# Nanobody designs against a carboxymuconolactone decarboxylase family protein

The target is a carboxymuconolactone decarboxylase family protein from Hyphomicrobiales.

Target sequence: MDLERFDKGMDTRKSVLSTEHVENTFRNVNDFTRPLQDMITEICWGQAWADPALDRPRRSILTLGILATLGRFAEFETHLRAGVRNGLTKAELQAMLTHIAVYCGMPIAVECARSMQKVLDAEPM

Starting nanobody, numbered sequentially rather than by an antibody scheme: QVQLQESGGGLVQPGGSLRLSCAASGRTDTTRFMGWFRQAPGKGREFVASINALGGLTDYTDSVKGRFTISRDNAKNTMYLQMNNLKPEDTATYYCARLDGPGDYKDEESYDHWGQGTQVTVSS

The two are predicted to dock like this:
């Protein structure tokens, strides 16, 4: 494990998802799951998410598209909250729904739209 | 074509309150963040507060936490800064700003659109 990349990954993970979310994740880590969580922190967060080649809004859009395609809507909502926190715009959310509908079909796009509305209704606007 | 217009500045005694408004015109659906910055005489412009466009998530510089509250009214396209328990060190020109492009909402260089500024003076 690269400790410098792990530390950067922890900072990035907390910045993107929130400190509270990350602390809850690690509260549930045990000897069986720790190697996976360390790899996630070092590589997903310390290498991929820490790379400025895709800024956070663009990287969030990519991640949301992947999760929509996989049908992982619980994770989609987590990353939608993170994306909105990190500056996703209304225009981008609407464009993303259209793009998902074209490439994944209308049922997936409708489910994404429900998740978006749920997240937006929970925030003061 | 985006325009920002501040209002609500003025002279107030220490411990007093003011509410600043920032009315936005033009396209609003491409906003990532709105922010307030301030510039005291002879100093650079510093970050005060921010709000994300869609979620109402806020951040503040340490010296104003607990005293200032940023909010938005999307129906009016207006951002507010409620300033309570004002101190002489809060004396500055306050600017609203809008971030549409890439960048950190704490960095003034990231902001694409600026208002003209409104003066806040806290003096006994």
């Amino acid at each position: 494990m690269d400790l410098e990349r792990f530390d950067k990954g922890m900072d990035t993970r907390k910045s993107v998802l929130s400190t509270e979310h990350v602390e809850n994740t690690f509260r549930n880590v045990n000897d069986f799951t720790r190697p996976l969580q360390d790899m996630i922190t070092e590589i997903c967060w310390g290498q991929a998410w820490a790379d400025p080649a895709l800024d956070r809004p663009r990287r969030s859009i990519l991640t949301l598209g992947i999760l929509a395609t996989l049908g992982r809507f619980a994770e989609f909502e987590t990353h939608l909250r993170a994306g909105v926190r990190n500056g996703l715009t209304k225009a981008e959310l609407q464009a993303m729904l259209t793009h998902i509908a074209v490439y994944c079909g209308m049922p997936i796009a409708v489910e994404c739209a429900r998740s978006m509305q749920k997240v937006l209704d929970a925030e003061p606007m | 074509q985006v325009q920002l217009q501040e209002s609500g500045g003025g002279l107030v005694q220490p411990g007093g309150s003011l509410r600043l408004s920032c009315a936005a015109s033009g396209r609003t659906d491409t906003t990532r963040f709105m922010g307030w910055f301030r510039q005291a005489p002879g100093k650079g412009r510093e970050f005060v507060a921010s709000i994300n466009a869609l979620g109402g998530l806020t951040d503040y510089t340490d010296s104003v936490k607990g005293r200032f509250t940023i909010s938005r009214d999307n129906a009016k396209n207006t951002m507010y800064l409620q300033m309570n328990n004002l101190k002489p060190e809060d004396t500055a020109t306050y600017y609203c700003a809008r971030l549409d492009g890439p960048g950190d909402y704490k960095d003034e260089e990231s902001y694409d659109h600026w208002g003209q500024g409104t003066q806040v003076t806290v003096s006994s």

Every structure and binding effect here is computed, not measured.

## The CDR loops around target Val84 to Ala91

The first design puts valine in place of the binder's Thr31, which grazes target Thr89, and glutamate in place of Asp100, which has no stable contact. Once both are introduced, the predicted interaction strengthens, and this design becomes the incumbent. The new residues touch no more than the old. Elsewhere, binder Asn52 gains a hydrogen bond to the target's Arg85 backbone, while binder Gly56 and Asn74 lose contacts with the target's tail. A shift in pose may be responsible.

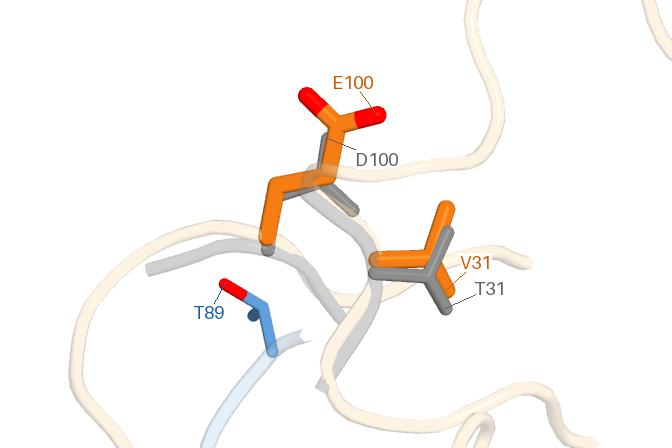
Val31 and Glu100 replace Thr31 and Asp100, shown with target Thr89; old side chains are gray, new ones orange and target residues blue. Each close-up shows one of several predicted models, with close polar atoms joined by dashes; the text counts only contacts that most of the models share.

Next, CDR2 takes leucine in place of Gly55, which brushes target Val84, Glu123 and Pro124, and serine in place of Leu57, which rests on target Arg85 and Met125. The bottom line is improved predicted binding, and both mutations carry forward. Leu55 lies against target Val84 and Arg85, Ser57 has no lasting contact, and binder Pro102 reaches target Asp55. The added nonpolar packing may help, but so may removing Leu57.

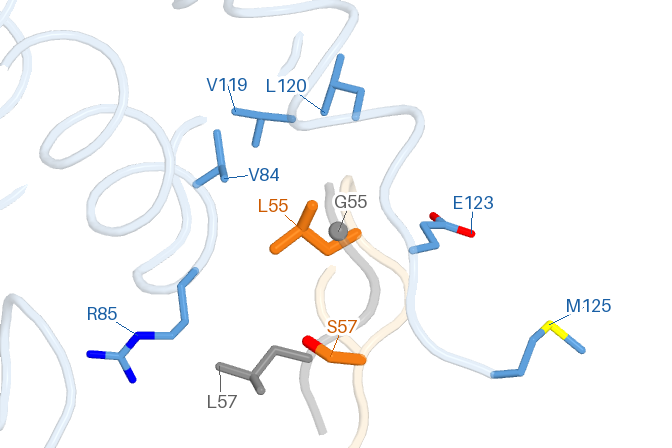
Leu55 and Ser57 replace Gly55 and Leu57 near target Val84, Arg85 and Met125.

In CDR1, serine goes in place of Arg27, which skims target Ala91, and asparagine in place of Asp29, which sits against target Lys90 and Ala91 and hydrogen-bonds to Ala91 backbone to backbone. The pair makes the nanobody bind worse in the prediction. Ser27 makes no regular contact, and Asn29 only grazes the target, without the hydrogen bond. Aspartate's charge may help position the loop near Lys90, though no salt bridge appears there.

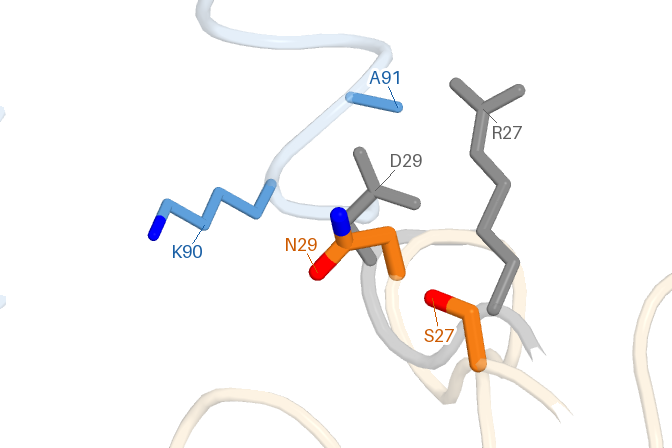
Asn29 and Ser27 replace Asp29 and Arg27, with target Lys90 and Ala91.

Another design has tyrosine in place of binder Asn52, which hydrogen-bonds to the backbone of target Val84 and Arg85. With tyrosine present, the binder's hold is expected to loosen sharply. No reliable pose emerges. A bulky ring probably cannot fit where a short amide meets the backbone.

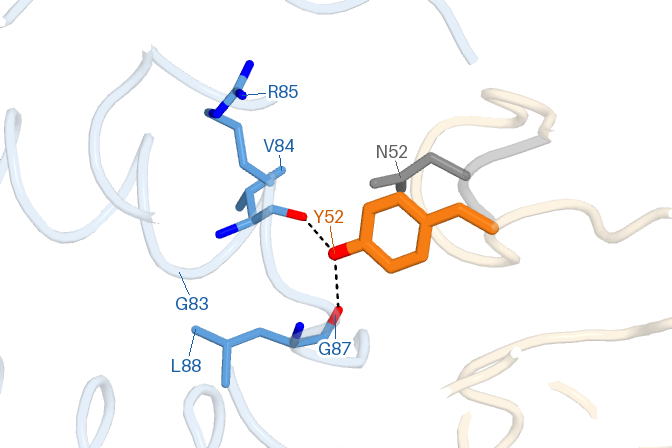
Tyr52 replaces Asn52 beside target Val84, Arg85 and Gly87.

Back in CDR1, lysine goes in place of Arg27 and glutamine in place of Asp29, the residues by target Lys90 and Ala91. Benchmarked against the incumbent, this design ranks far lower for predicted binding. Neither new residue keeps a contact, and binder Arg32 slips off target Thr89 as binder Leu54 settles onto it. Losing Asp29 is again the likelier cause, but Arg27 changes both times too.

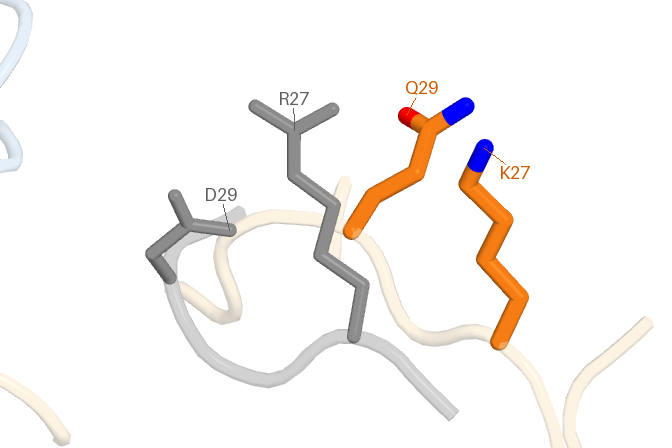
Gln29 and Lys27 replace Asp29 and Arg27, with the old binder overlaid on the new pose.

## CDR2 and the patch around target Leu120

Binder Leu54 nestles among target Val84, Lys90, Leu93 and Leu120. Once tryptophan is introduced in its place, the modelled interaction weakens greatly. The binder has no dependable placement, which suggests that this largely nonpolar patch has room for leucine but not a double ring.

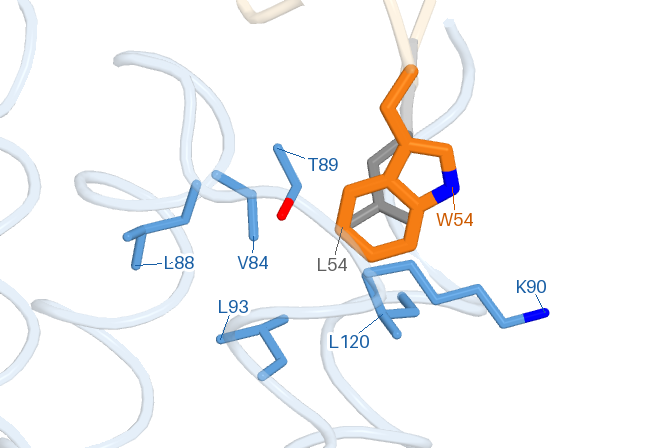
Trp54 replaces Leu54 among target Val84, Lys90, Leu93 and Leu120.

The next design has arginine in place of that same Leu54 and valine in place of Leu55, which lies on target Val84 and Arg85. The bottom line is much poorer predicted binding. The pose is again uncertain. Arginine would bring a long, positive side chain into nonpolar surroundings beside target Lys90, although valine's share cannot be separated.

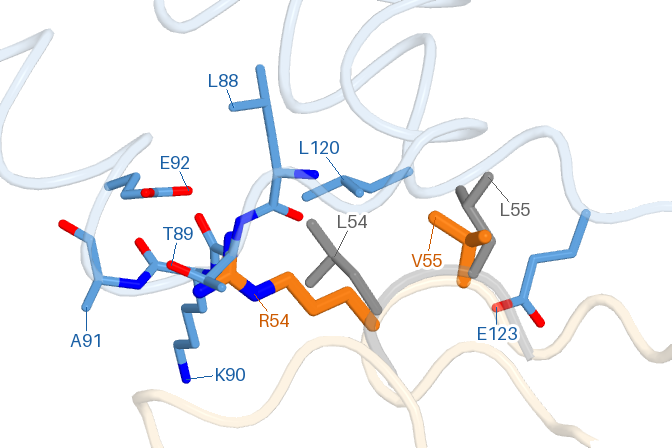
The Arg54 and Val55 variant is overlaid on the earlier pose, near target Lys90, Leu120 and Glu123.

## CDR3 and the loops facing target Arg85 to Glu92

In CDR3, glutamine goes in place of Leu99, which has no consistent contact with the target. The mutation makes the nanobody a better predicted binder, and it joins the incumbent. Gln99 stays clear of the target too, so contacts do not explain the gain.

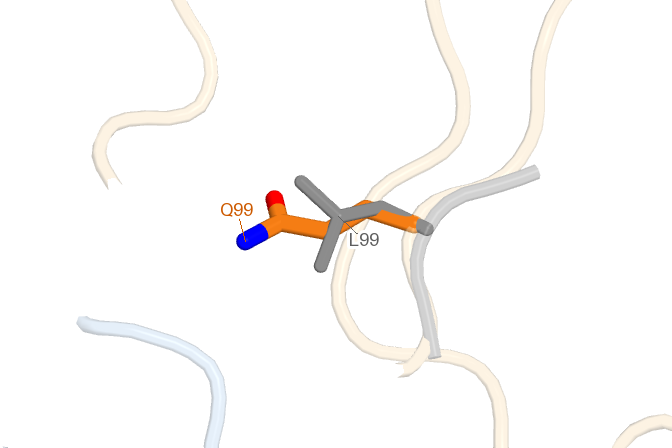
Gln99 replaces Leu99, with no target residue close enough to draw.

Binder Arg32 lies against target Pro57, Gly87 and Thr89, hydrogen-bonds to the Gly87 backbone and forms a salt bridge with Glu92, while binder Phe33 covers target Asn86 and Gly87. With alanine in place of Arg32 and tyrosine in place of Phe33, the predicted hold loosens. Ala32 keeps only the packing against Gly87. Tyr33 hydrogen-bonds to the target's Arg85 backbone, but binder Asn52 loses its own bond there. The new bond apparently cannot make up for the lost salt bridge and packing.

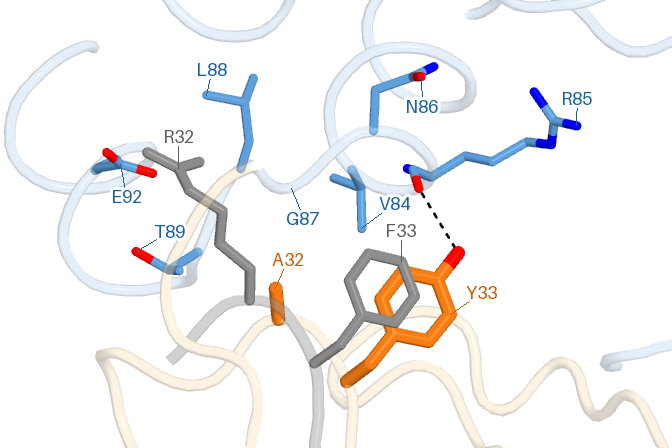
Ala32 and Tyr33 replace Arg32 and Phe33 near target Arg85, Gly87 and Glu92.

Glycine then returns in place of binder Leu55, which now touches target Val84, Arg85 and Glu123, and threonine goes in place of the uninvolved Ser57. Benchmarked against the incumbent, this design ranks about equally for predicted binding and is not adopted. Gly55 makes only glancing contact, and binder Pro102 and the Asn52 bond to Arg85 come away from the target, but Thr57 now leans on Arg85. Leu55 therefore seems dispensable, perhaps because threonine compensates.

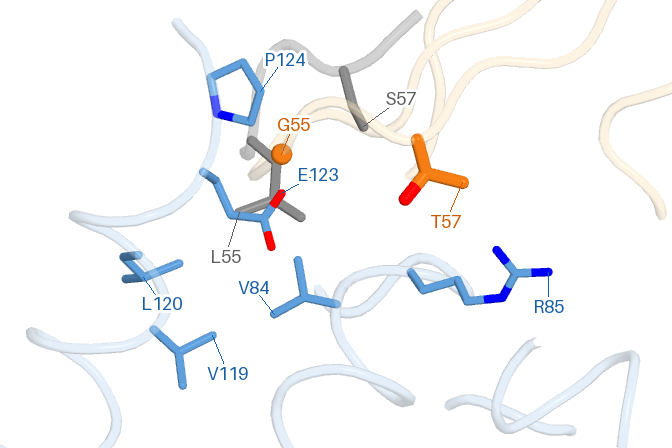
Gly55 and Thr57 replace Leu55 and Ser57 near target Val84, Arg85 and Glu123.

## CDR1 and CDR2 along the target's Gly87 loop

Isoleucine goes in place of binder Val31, which brushes target Thr89, and arginine in place of Leu54, which contacts target Val84, Lys90 and Leu120. Once these are introduced, the computed interaction weakens drastically. No credible pose is found. Arg54 has now fared this way with two different partners, making it the likely cause.

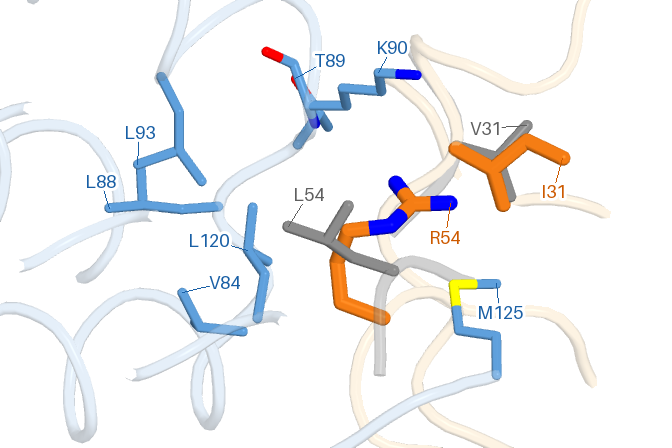
Arg54 and Ile31 replace Leu54 and Val31, with target Val84, Thr89, Lys90 and Leu120.

Another design puts phenylalanine in place of Asp29, now backbone-bonded to both target Lys90 and Ala91, and tyrosine in place of Arg32, the partner of target Glu92. The bottom line is far poorer predicted binding. The binder finds no settled position. Tyrosine cannot form the salt bridge, and phenylalanine may crowd the close backbone approach.

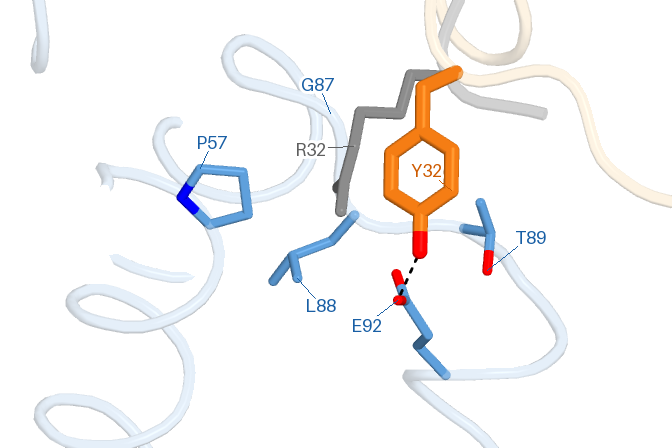
Tyr32 replaces Arg32 near target Pro57, Gly87 and Glu92.

Next come serine in place of Arg32 and glutamate in place of Asn52, binder residues that hydrogen-bond to the target backbone at Gly87 and at Val84 and Arg85, respectively. Together they make the nanobody bind far worse in the model. The pose is unresolved. Serine is probably too short to reach target Glu92, and glutamate cannot donate hydrogen bonds to backbone carbonyls as asparagine can.

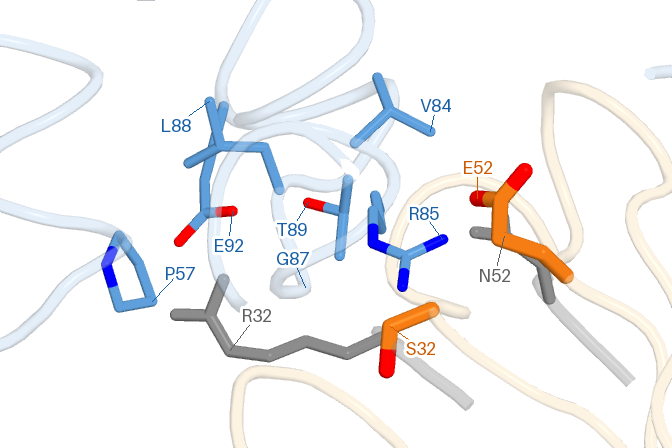
Ser32 and Glu52 replace Arg32 and Asn52 near target Val84, Arg85, Gly87 and Glu92.

Serine then goes in place of binder Thr30, which skims target Thr89 and Ala91, and arginine in place of the backbone-bonding Asn52. Provided both are present, the binder's hold is predicted to loosen greatly. Ser30 still grazes Thr89. Arg52 keeps a bond to the target's Arg85 backbone but loses Val84 and presses its positive charge close to Arg85's. Repulsion may contribute, though the tyrosine and glutamate results suggest that size matters too.

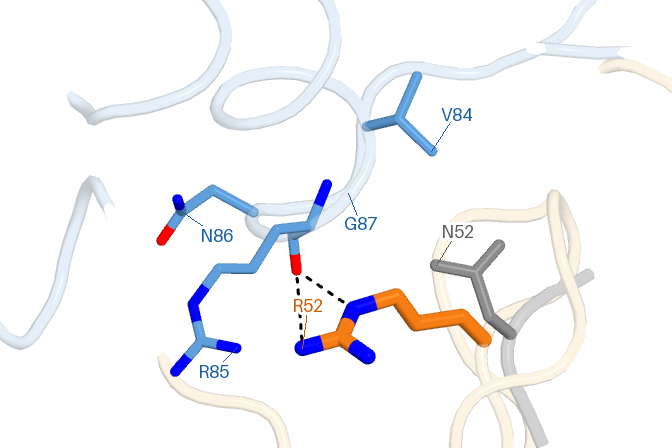
Arg52 replaces Asn52 beside target Val84 and Arg85.

A further design has tryptophan in place of binder Arg27, at the edge of target Ala91, and leucine in place of Phe33, which covers target Asn86 and Gly87. Benchmarked against the incumbent, it ranks far lower for predicted binding. No trustworthy pose results. A flat ring may suit the exposed backbone at Gly87 better than leucine does, but Trp27 could also be responsible.

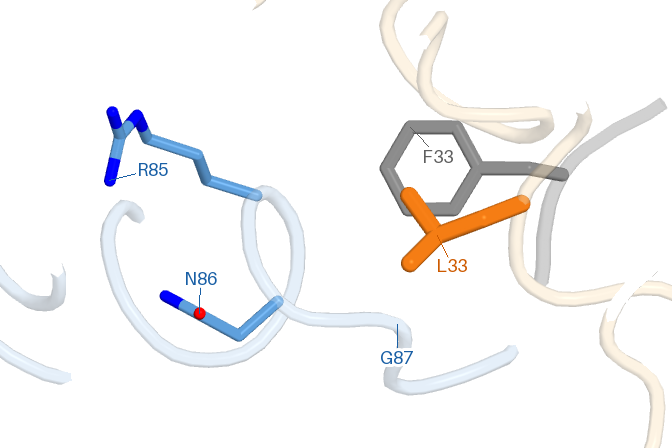
Leu33 replaces Phe33 near target Arg85, Asn86 and Gly87.

## The interface as a whole

The best design carries Val31, Leu55, Ser57, Gln99 and Glu100. Its predicted binding is far better than the starting nanobody's, and its interface is modelled with confidence.

Final sequence: QVQLQESGGGLVQPGGSLRLSCAASGRTDTVRFMGWFRQAPGKGREFVASINALLGSTDYTDSVKGRFTISRDNAKNTMYLQMNNLKPEDTATYYCARQEGPGDYKDEESYDHWGQGTQVTVSS

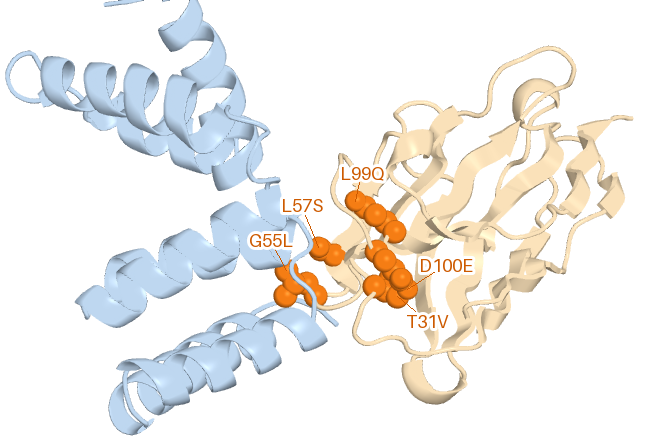
The final complex shows the target in pale blue, the binder in pale orange and side chains that differ from the start as orange spheres.

The predictions favor a binder that follows the target from Val84 to Glu92. The clearest preferences, each supported by a single mutation, are at binder positions 52 and 54: a short hydrogen-bonding amide for the Val84 and Arg85 backbone, and a medium-sized aliphatic side chain for the patch by Leu120. Large rings and charges are best avoided at both.

Evidence from paired mutations also favors keeping binder Asp29 against target Lys90 and Ala91, Arg32 for its bonds to Gly87 and Glu92, and Phe33 over Asn86 and Gly87. Binder positions 55 and 57 allow more than one way to pack against target Arg85. The modelled gains all come from peripheral or noncontacting positions, including glutamine at 99, with the central residues left intact.